An arginine on a loop between a helix and a strand is the landmark of this site, a positive charge beside a patch of mostly hydrophobic side chains. It belongs to a stress-response A/B barrel domain-containing protein from an Actinomycetes bacterium, and the binder is a nanobody. The structures and binding effects described here may be plausible, but all are computed and none is measured.

The target: MLSVRWKAGAAATERGARLMAATEARFGRYRDLPGVAIAALRLRRSWPTLDGAVALSLAAQPLKRTTRSISVWQSEEHLLAFLHSPAHLAIVRRYRGRLSIRSVIWSSGSFNPACARDEAERHLSD

The starting nanobody: QVQLVESGGGSVQAGGSLRLSCAASGQTRFLNVSGWFRQAPGKEREGVAALFTLLDEPYYADSVKGRFTVSLDNAKNTVYLQMNSLKPEDTALYYCAAGNDFFIPDLDDGSFAYWGQGTQVTVSA

Modelled complex:
């Protein structure tokens, strides 16, 4: 598993319960991985300006043609707004039919970066 | 986290119409795809139709294109399959399915995390 350091978002220092989302994306072809990786890294760079975003973790398993992300949000409403955002929809349009995803979403009383990757792995394995 | 309940199945003569309903409950706000699969006796389950809500894009199997219409009522959290010009080969157990995939998967069932119990559709000659 190749991973990058957690990226703090605009809401990283705010208190309260967190909405956790973990996504595993599967690619049909290796040639799609570089483009998705670039899109993910661009999103990571903009993460500190994204409304309601607390944290982001990105990881890849190139030999399995998969990527994983964990995003942490102040609320369901913030995640929904991101999903419908022009930036996210542009990625969806570009990669539709070229990959599939599985996502799990859960609430946590707080965000703990030391435990969050293991927590996401448990949810994704079910 | 998501439960799906189908209704509207039944028996109809060839050329007739039926409308299937799929009511969703639970954490439905993050569903991005909803669709219908069917399985005839002795055959593998096959995709019939799906709706990708982020892009408002319907998808149909070739065998039903032009005859079946998938739609969503967000206020009721209900997905419909309008089946017109029914043929005996449409006889099957019809399953509602849903998932949170943001991309257009093939109509293979691997992209759908949540499934209903199924509703029987029988089309007599």
């Amino acid at each position: 598993m190749l991973s990058v350091r957690w990226k703090a978002g605009a809401a990283a220092t705010e208190r309260g319960a967190r909405l956790m989302a973990a996504t595993e994306a599967r690619f049909g072809r290796y040639r799609d991985l570089p483009g998705v990786a670039i899109a993910a890294l661009r999103l990571r760079r903009s993460w500190p300006t994204l409304d309601g975003a607390v944290a982001l973790s990105l990881a890849a398993q190139p030999l399995k043609r998969t990527t994983r992300s964990i995003s942490v949000w102040q609320s369901e409403e913030h995640l929904l707004a991101f999903l419908h955002s022009p930036a996210h929809l542009a990625i969806v349009r570009r990669y539709r039919g070229r990959l599939s995803i599985r996502s799990v979403i859960w609430s946590s009383g707080s965000f703990n970066p030391a435990c969050a990757r293991d927590e996401a792995e448990r949810h994704l394995s079910d | 986290q998501v439960q799906l309940v189908e209704s509207g199945g039944g028996s109809v003569q060839a050329g007739g119409s039926l409308r299937l309903s799929c009511a969703a409950s639970g954490q439905t706000r993050f569903l991005n795809v909803s669709g219908w699969f069917r399985q005839a006796p002795g055959k593998e389950r096959e995709g019939v139709a799906a709706l990708f809500t982020l892009l408002d894009e319907p998808y149909y199997a070739d065998s039903v294109k032009g005859r079946f219409t998938v739609s969503l009522d967000n206020a009721k959290n209900t997905v419909y399959l309008q089946m017109n010009s029914l043929k005996p080969e449409d006889t099957a157990l019809y399953y509602c399915a849903a998932g949170n995939d943001f991309f257009i998967p093939d109509l293979d069932d691997g992209s759908f995390a949540y499934w209903g119990q199924g509703t029987q559709v029988t089309v007599s000659a």

Numbering runs sequentially along each chain, without an antibody scheme. Each step changes the nanobody and is compared with the best design so far.

The first step is L55W + E57M, in CDR2. Leu55 rests against the target's Val92, Arg93 and Arg96, the loop arginine, with which Glu57 forms a salt bridge. The pair is strongly disfavored by the calculation, and no reliable pose emerges. Methionine cannot replace the charge and tryptophan may be too bulky, but their effects cannot be separated.

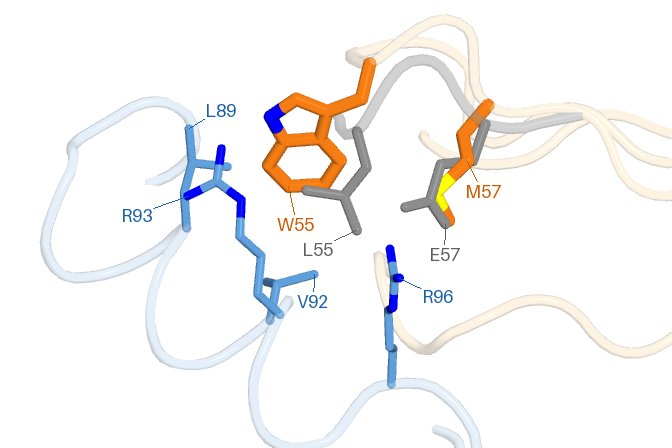
L55W + E57M laid onto the earlier pose near the target's Val92, Arg93 and Arg96, with old side chains gray, new ones orange and target residues blue. The close-ups each come from a single predicted structure, whose polar contacts are dashed; the description keeps to bonds found in a majority of the models.

Next comes F102P + P105A, in CDR3. Phe102 touches the target's Leu83, His88, Val92 and Ile101, while Pro105 has no steady partner. This variant outperforms the start by a wide margin in silico, and both changes are kept. Pro102 retains only Val92 and Ile101, Ala105 grazes the target's Arg96 and Gly97, and the binder's Gln27 gains a hydrogen bond to the backbone of target Ile105. Moving the proline may shape the loop to fit better.

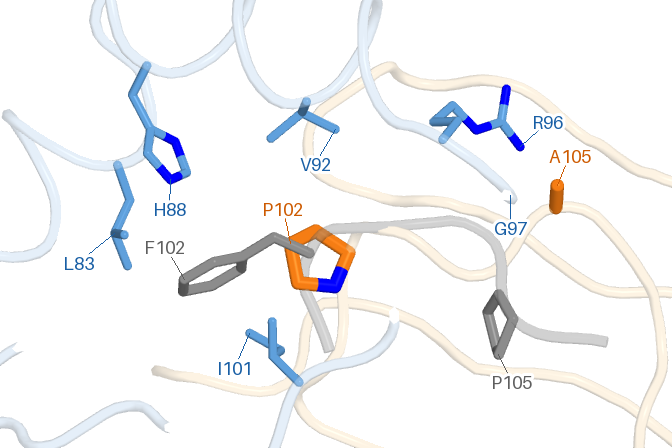
F102P + P105A with the target's Leu83, His88, Val92, Arg96, Gly97 and Ile101.

R29I + L54F alters CDR1 and CDR2. Arg29 forms salt bridges with the target's Glu76 and Glu77 and leans on Leu80, while Leu54 touches target His84. The step is predicted to impair binding severely. Phe54 reaches more of the target, adding Leu83 and Leu89, and the binder's Glu57 pairs with target Arg93. But Ile29 cannot make salt bridges, and Gln27 loses its hydrogen bond, losses that probably outweigh the gains.

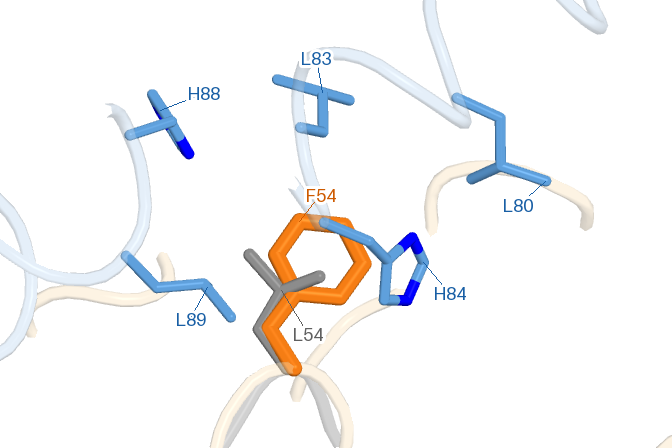
L54F with the target's Leu80, Leu83, His84, His88 and Leu89.

L54F + D101V again replaces the leucine beside target His84, along with Asp101 of CDR3, which lies against the target's Ser100 and Ile101 and hydrogen-bonds to the latter's backbone. The calculation heavily disfavors the result and finds no dependable pose. Since Phe54 held a pose in the previous step, suspicion leans toward the valine, whose side chain cannot hydrogen-bond.

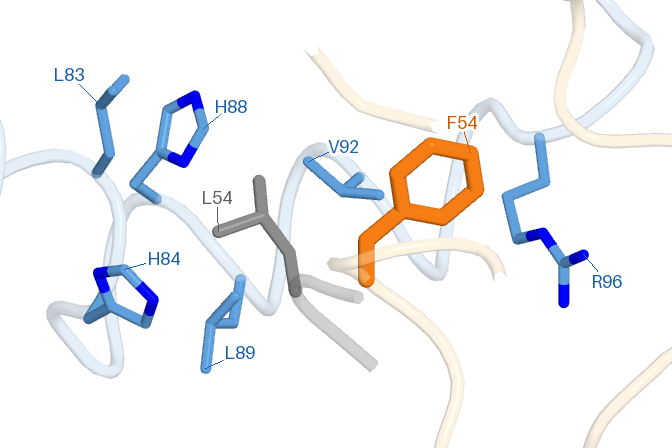
L54F laid onto the earlier pose near the target's Leu83, His84 and Leu89.

D101V + P102T replaces that aspartate together with the proline that sits on the target's Val92 and Ile101. It is predicted to destabilize the complex greatly. Both new residues only brush the target, and the hydrogen bond from position 101 disappears. So do the binder's Gln27 hydrogen bond, its Phe52 contact with target Arg96, and the backbone bond from its Phe103 to target Gly97. These neighbors may help seat the whole loop.

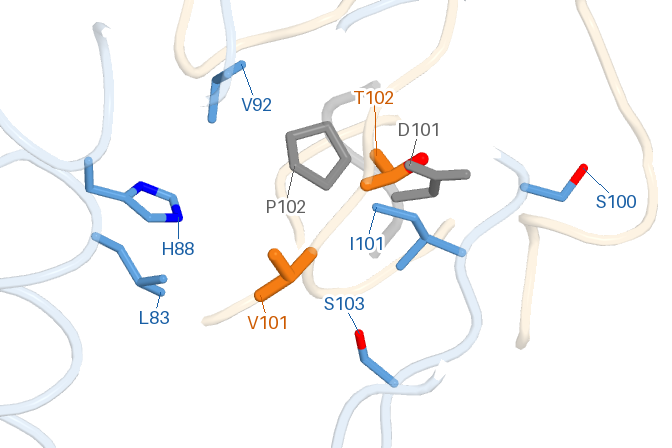
D101V + P102T with the target's Val92, Ser100 and Ile101.

L31I + N32L changes CDR1 residues that have no steady contact with the target. The calculation favors the pair, which joins the best design so far. Ile31 still has no partner, and Leu32 just reaches target Leu83, so the contacts explain little of the gain.

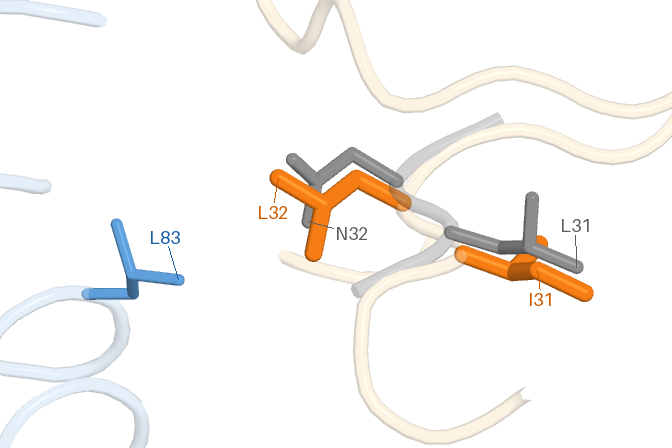
L31I + N32L with the target's Leu83.

In L55Y + F103H, the leucine on the target's Val92, Arg93 and Arg96 is replaced, as is Phe103, which nestles among target Ile91, Val92, Tyr95, Leu99 and Ile101. The variant underperforms in silico. Tyr55 adds a hydrogen bond to the backbone of Arg93, but His103 no longer reaches Ile91. The binder also loses Glu57's salt bridge with target Arg96 and Arg29's packing against target Glu76. A smaller, more polar ring may suit this greasy pocket less well.

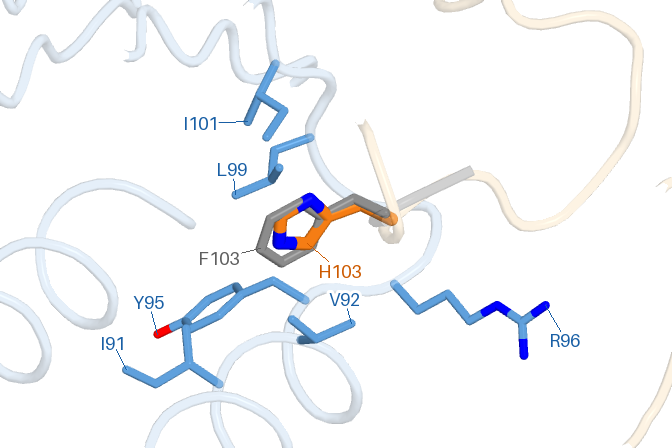
F103H with the target's Ile91, Val92, Tyr95, Leu99 and Ile101.

L54S + F103L changes the same phenylalanine, plus Leu54, which now touches the target's His84 and Leu89. Binding is predicted to be badly impaired, with no trustworthy pose. Both side chains shrink, so lost hydrophobic packing at either position could be responsible.

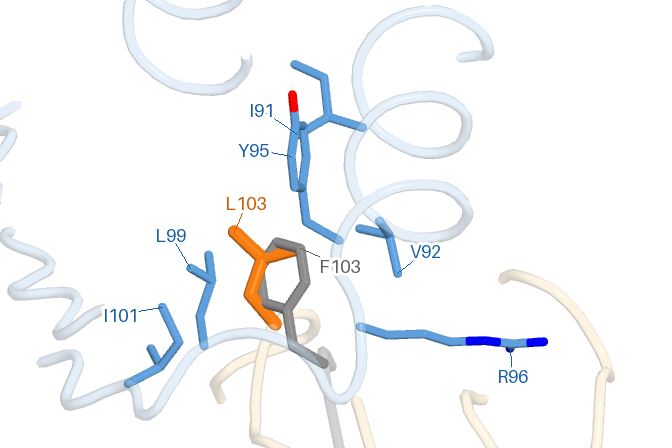
F103L with the target's Ile91, Val92, Tyr95, Leu99 and Ile101.

F30P + P102N follows. Phe30 in CDR1 spans the target's Glu76, Leu79, Leu80, Leu83 and Ile105, and Pro102 contacts target Val92 and Ile101. This combination is strongly disfavored, and the calculation cannot place it with confidence. It removes a broad aromatic contact and alters the backbone freedom of both loops, any of which might spoil the fit.

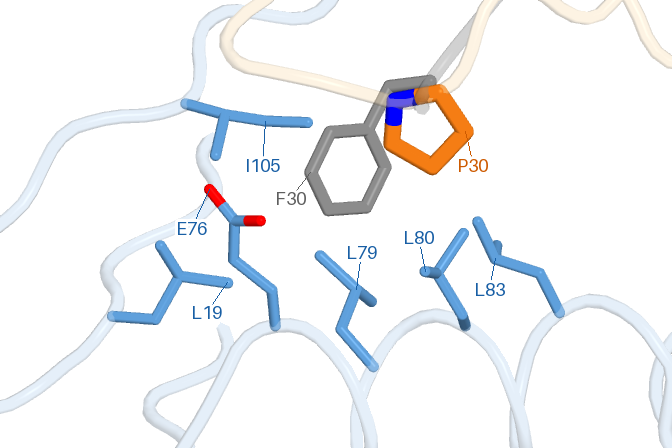
F30P laid onto the earlier pose near the target's Glu76, Leu79, Leu80, Leu83 and Ile105.

F52Y + I104M involves partners of target Arg96: Phe52 in CDR2 lies against it, and Ile104 in CDR3 hydrogen-bonds to it through its own backbone. Predicted binding is essentially unchanged, and neither change is carried forward. Both interactions survive, Met104 adds a contact with target Ser100, and the backbone of the binder's Pro102 also bonds to Arg96. The tolerance seems reasonable, since tyrosine keeps the ring and a backbone bond needs no particular side chain.

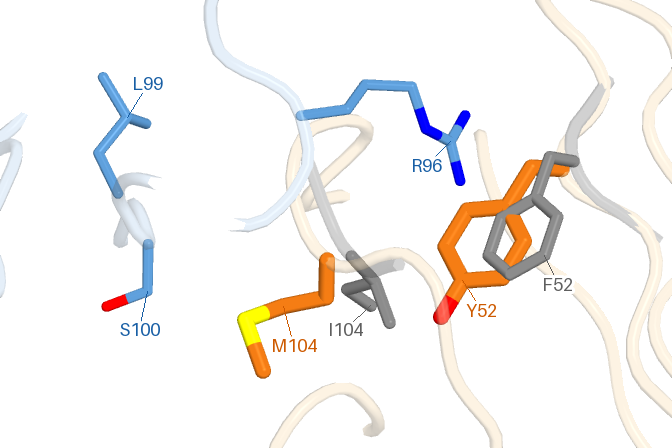
F52Y + I104M with the target's Arg96, Leu99 and Ser100.

L32G + P102Q replaces the leucine grazing target Leu83 and the proline on target Val92 and Ile101. It underperforms by a large margin in silico. Gln102 gains a hydrogen bond to target His88 but leaves Ile101, and Gly32 has no steady contact. In CDR1, Arg29 loses its salt bridge to target Glu77, and Phe30 slips off target Glu76 and Leu79. Added flexibility in both loops is a possible cause.

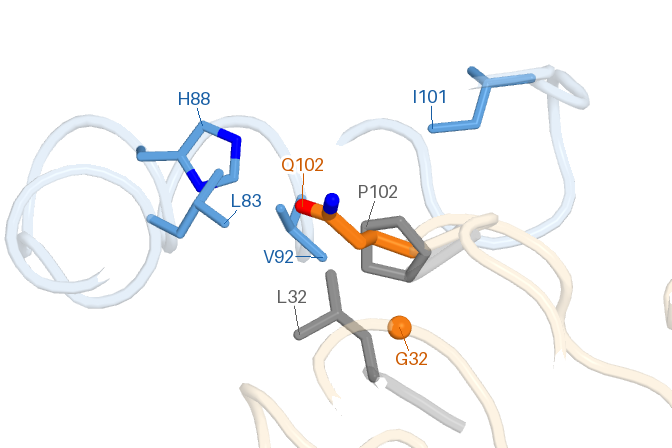
L32G + P102Q with the target's Leu83, His88, Val92 and Ile101.

N100F + S111L lies in CDR3, where Asn100 hydrogen-bonds to the backbone of target Ser103 and Ser111 has no steady partner. The pair is predicted to stabilize the complex and is kept. Phe100 settles against the target's Ser103 and Ile105, and Leu111 lightly touches target Ser100. Covering this strand with nonpolar side chains may repay the lost hydrogen bond, as well as the packing lost by the binder's Arg29 on target Glu76 and Phe30 on target Leu83.

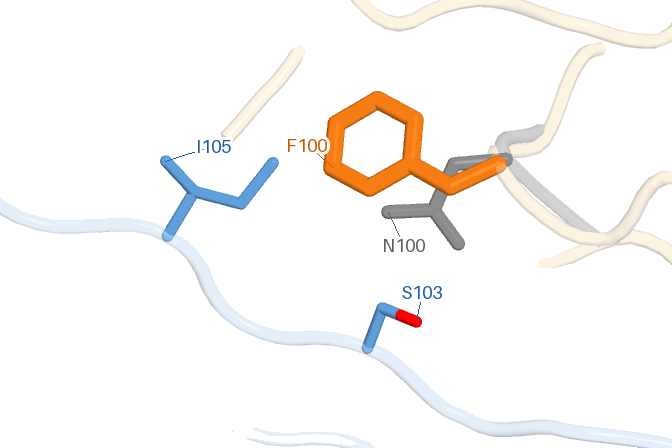
N100F with the target's Ser103 and Ile105.

L54I + D101L revisits the leucine on target His84 and Leu89 and the aspartate bonded to the backbone of target Ile101. It is predicted to destabilize the complex severely, leaving no credible pose. Isoleucine is the milder swap, so losing the aspartate's polar group seems the likelier cause, though branching at position 54 could matter too.

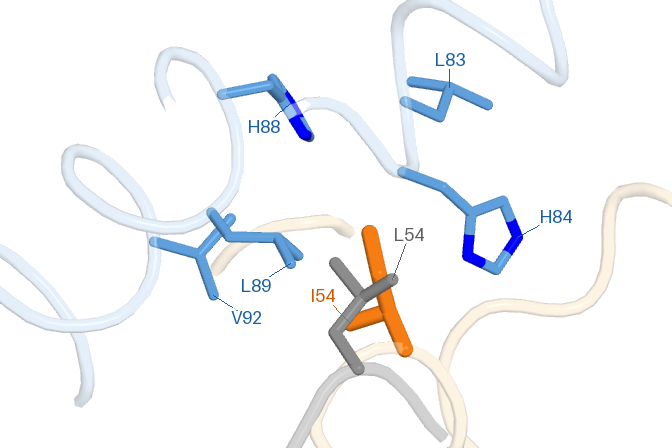
L54I with the target's Leu83, His84 and Leu89.

L54A + D101Q replaces the same residues, with the same target partners. The calculation strongly disfavors it and again settles on no pose. Glutamine is polar but longer than aspartate and uncharged, and alanine offers little to pack with, so either could be at fault.

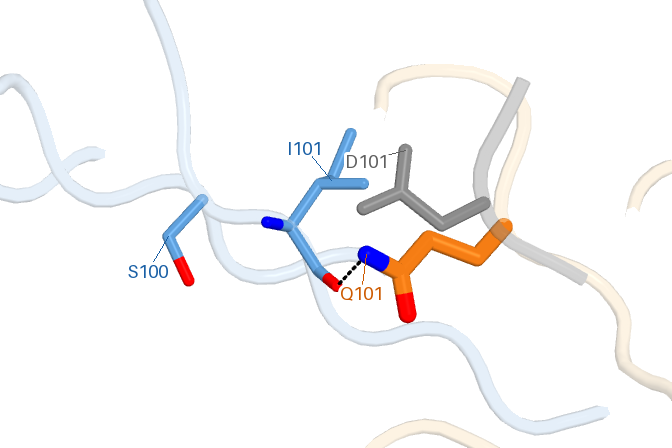
D101Q with the target's Ser100 and Ile101.

R29K + F52L changes the arginine paired with target Glu76 and Glu77 and the ring against target Arg96. The step is predicted to impair binding. Lys29 keeps the salt bridges, Leu52 still touches Arg96, and the binder's Phe30 regains target Leu83, but its Leu55 loses Arg96. The contacts offer only a partial explanation; a flat ring may suit the target's arginine better than leucine does.

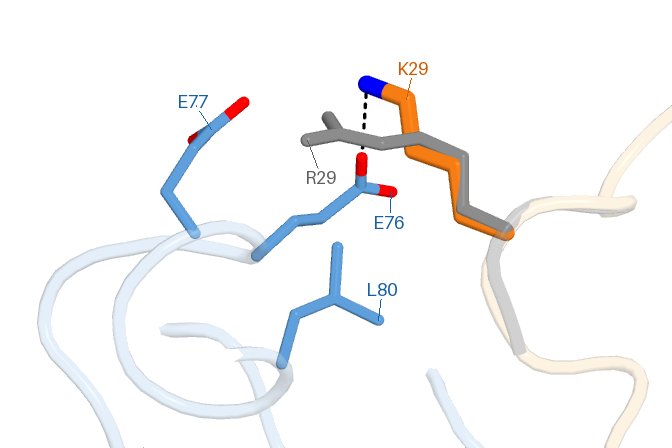
R29K with the target's Glu76, Glu77 and Leu80.

The best design overall carries L31I + N32L + N100F + F102P + P105A + S111L. It far outperforms the start in silico, with a confidently predicted interface.

Its sequence: QVQLVESGGGSVQAGGSLRLSCAASGQTRFILVSGWFRQAPGKEREGVAALFTLLDEPYYADSVKGRFTVSLDNAKNTVYLQMNSLKPEDTALYYCAAGFDPFIADLDDGLFAYWGQGTQVTVSA

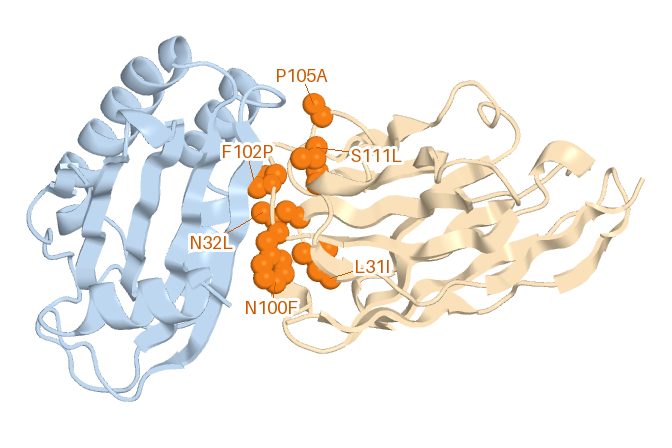
The final complex, with the target pale blue, the binder pale orange and side chains that differ from the start as orange spheres.

Because changes came in pairs, the lessons for single positions are inferences. In CDR3, the predictions favor Phe100 over the target's Ser103 and Ile105, Asp101 bonded to the backbone of target Ile101, a compact Pro102 against target Val92, and Phe103 in the hydrophobic pocket around target Ile91, Tyr95 and Leu99. In CDR1, they favor Arg29 facing the target's Glu76 and Glu77, with Phe30 on target Leu79 and Leu80. In CDR2, they favor an aromatic ring at 52 and leucine at 55 beside target Arg96, and Leu54 against target His84 and Leu89.

The calculations argue against removing the charge at binder positions 29, 57 or 101, putting polar side chains at 102, shrinking the rings at 30 or 103, and replacing the leucines at 54 or 55. Extra contacts alone are a poor guide: the modelled complex does best when this core is preserved and nonpolar side chains are added around its edge.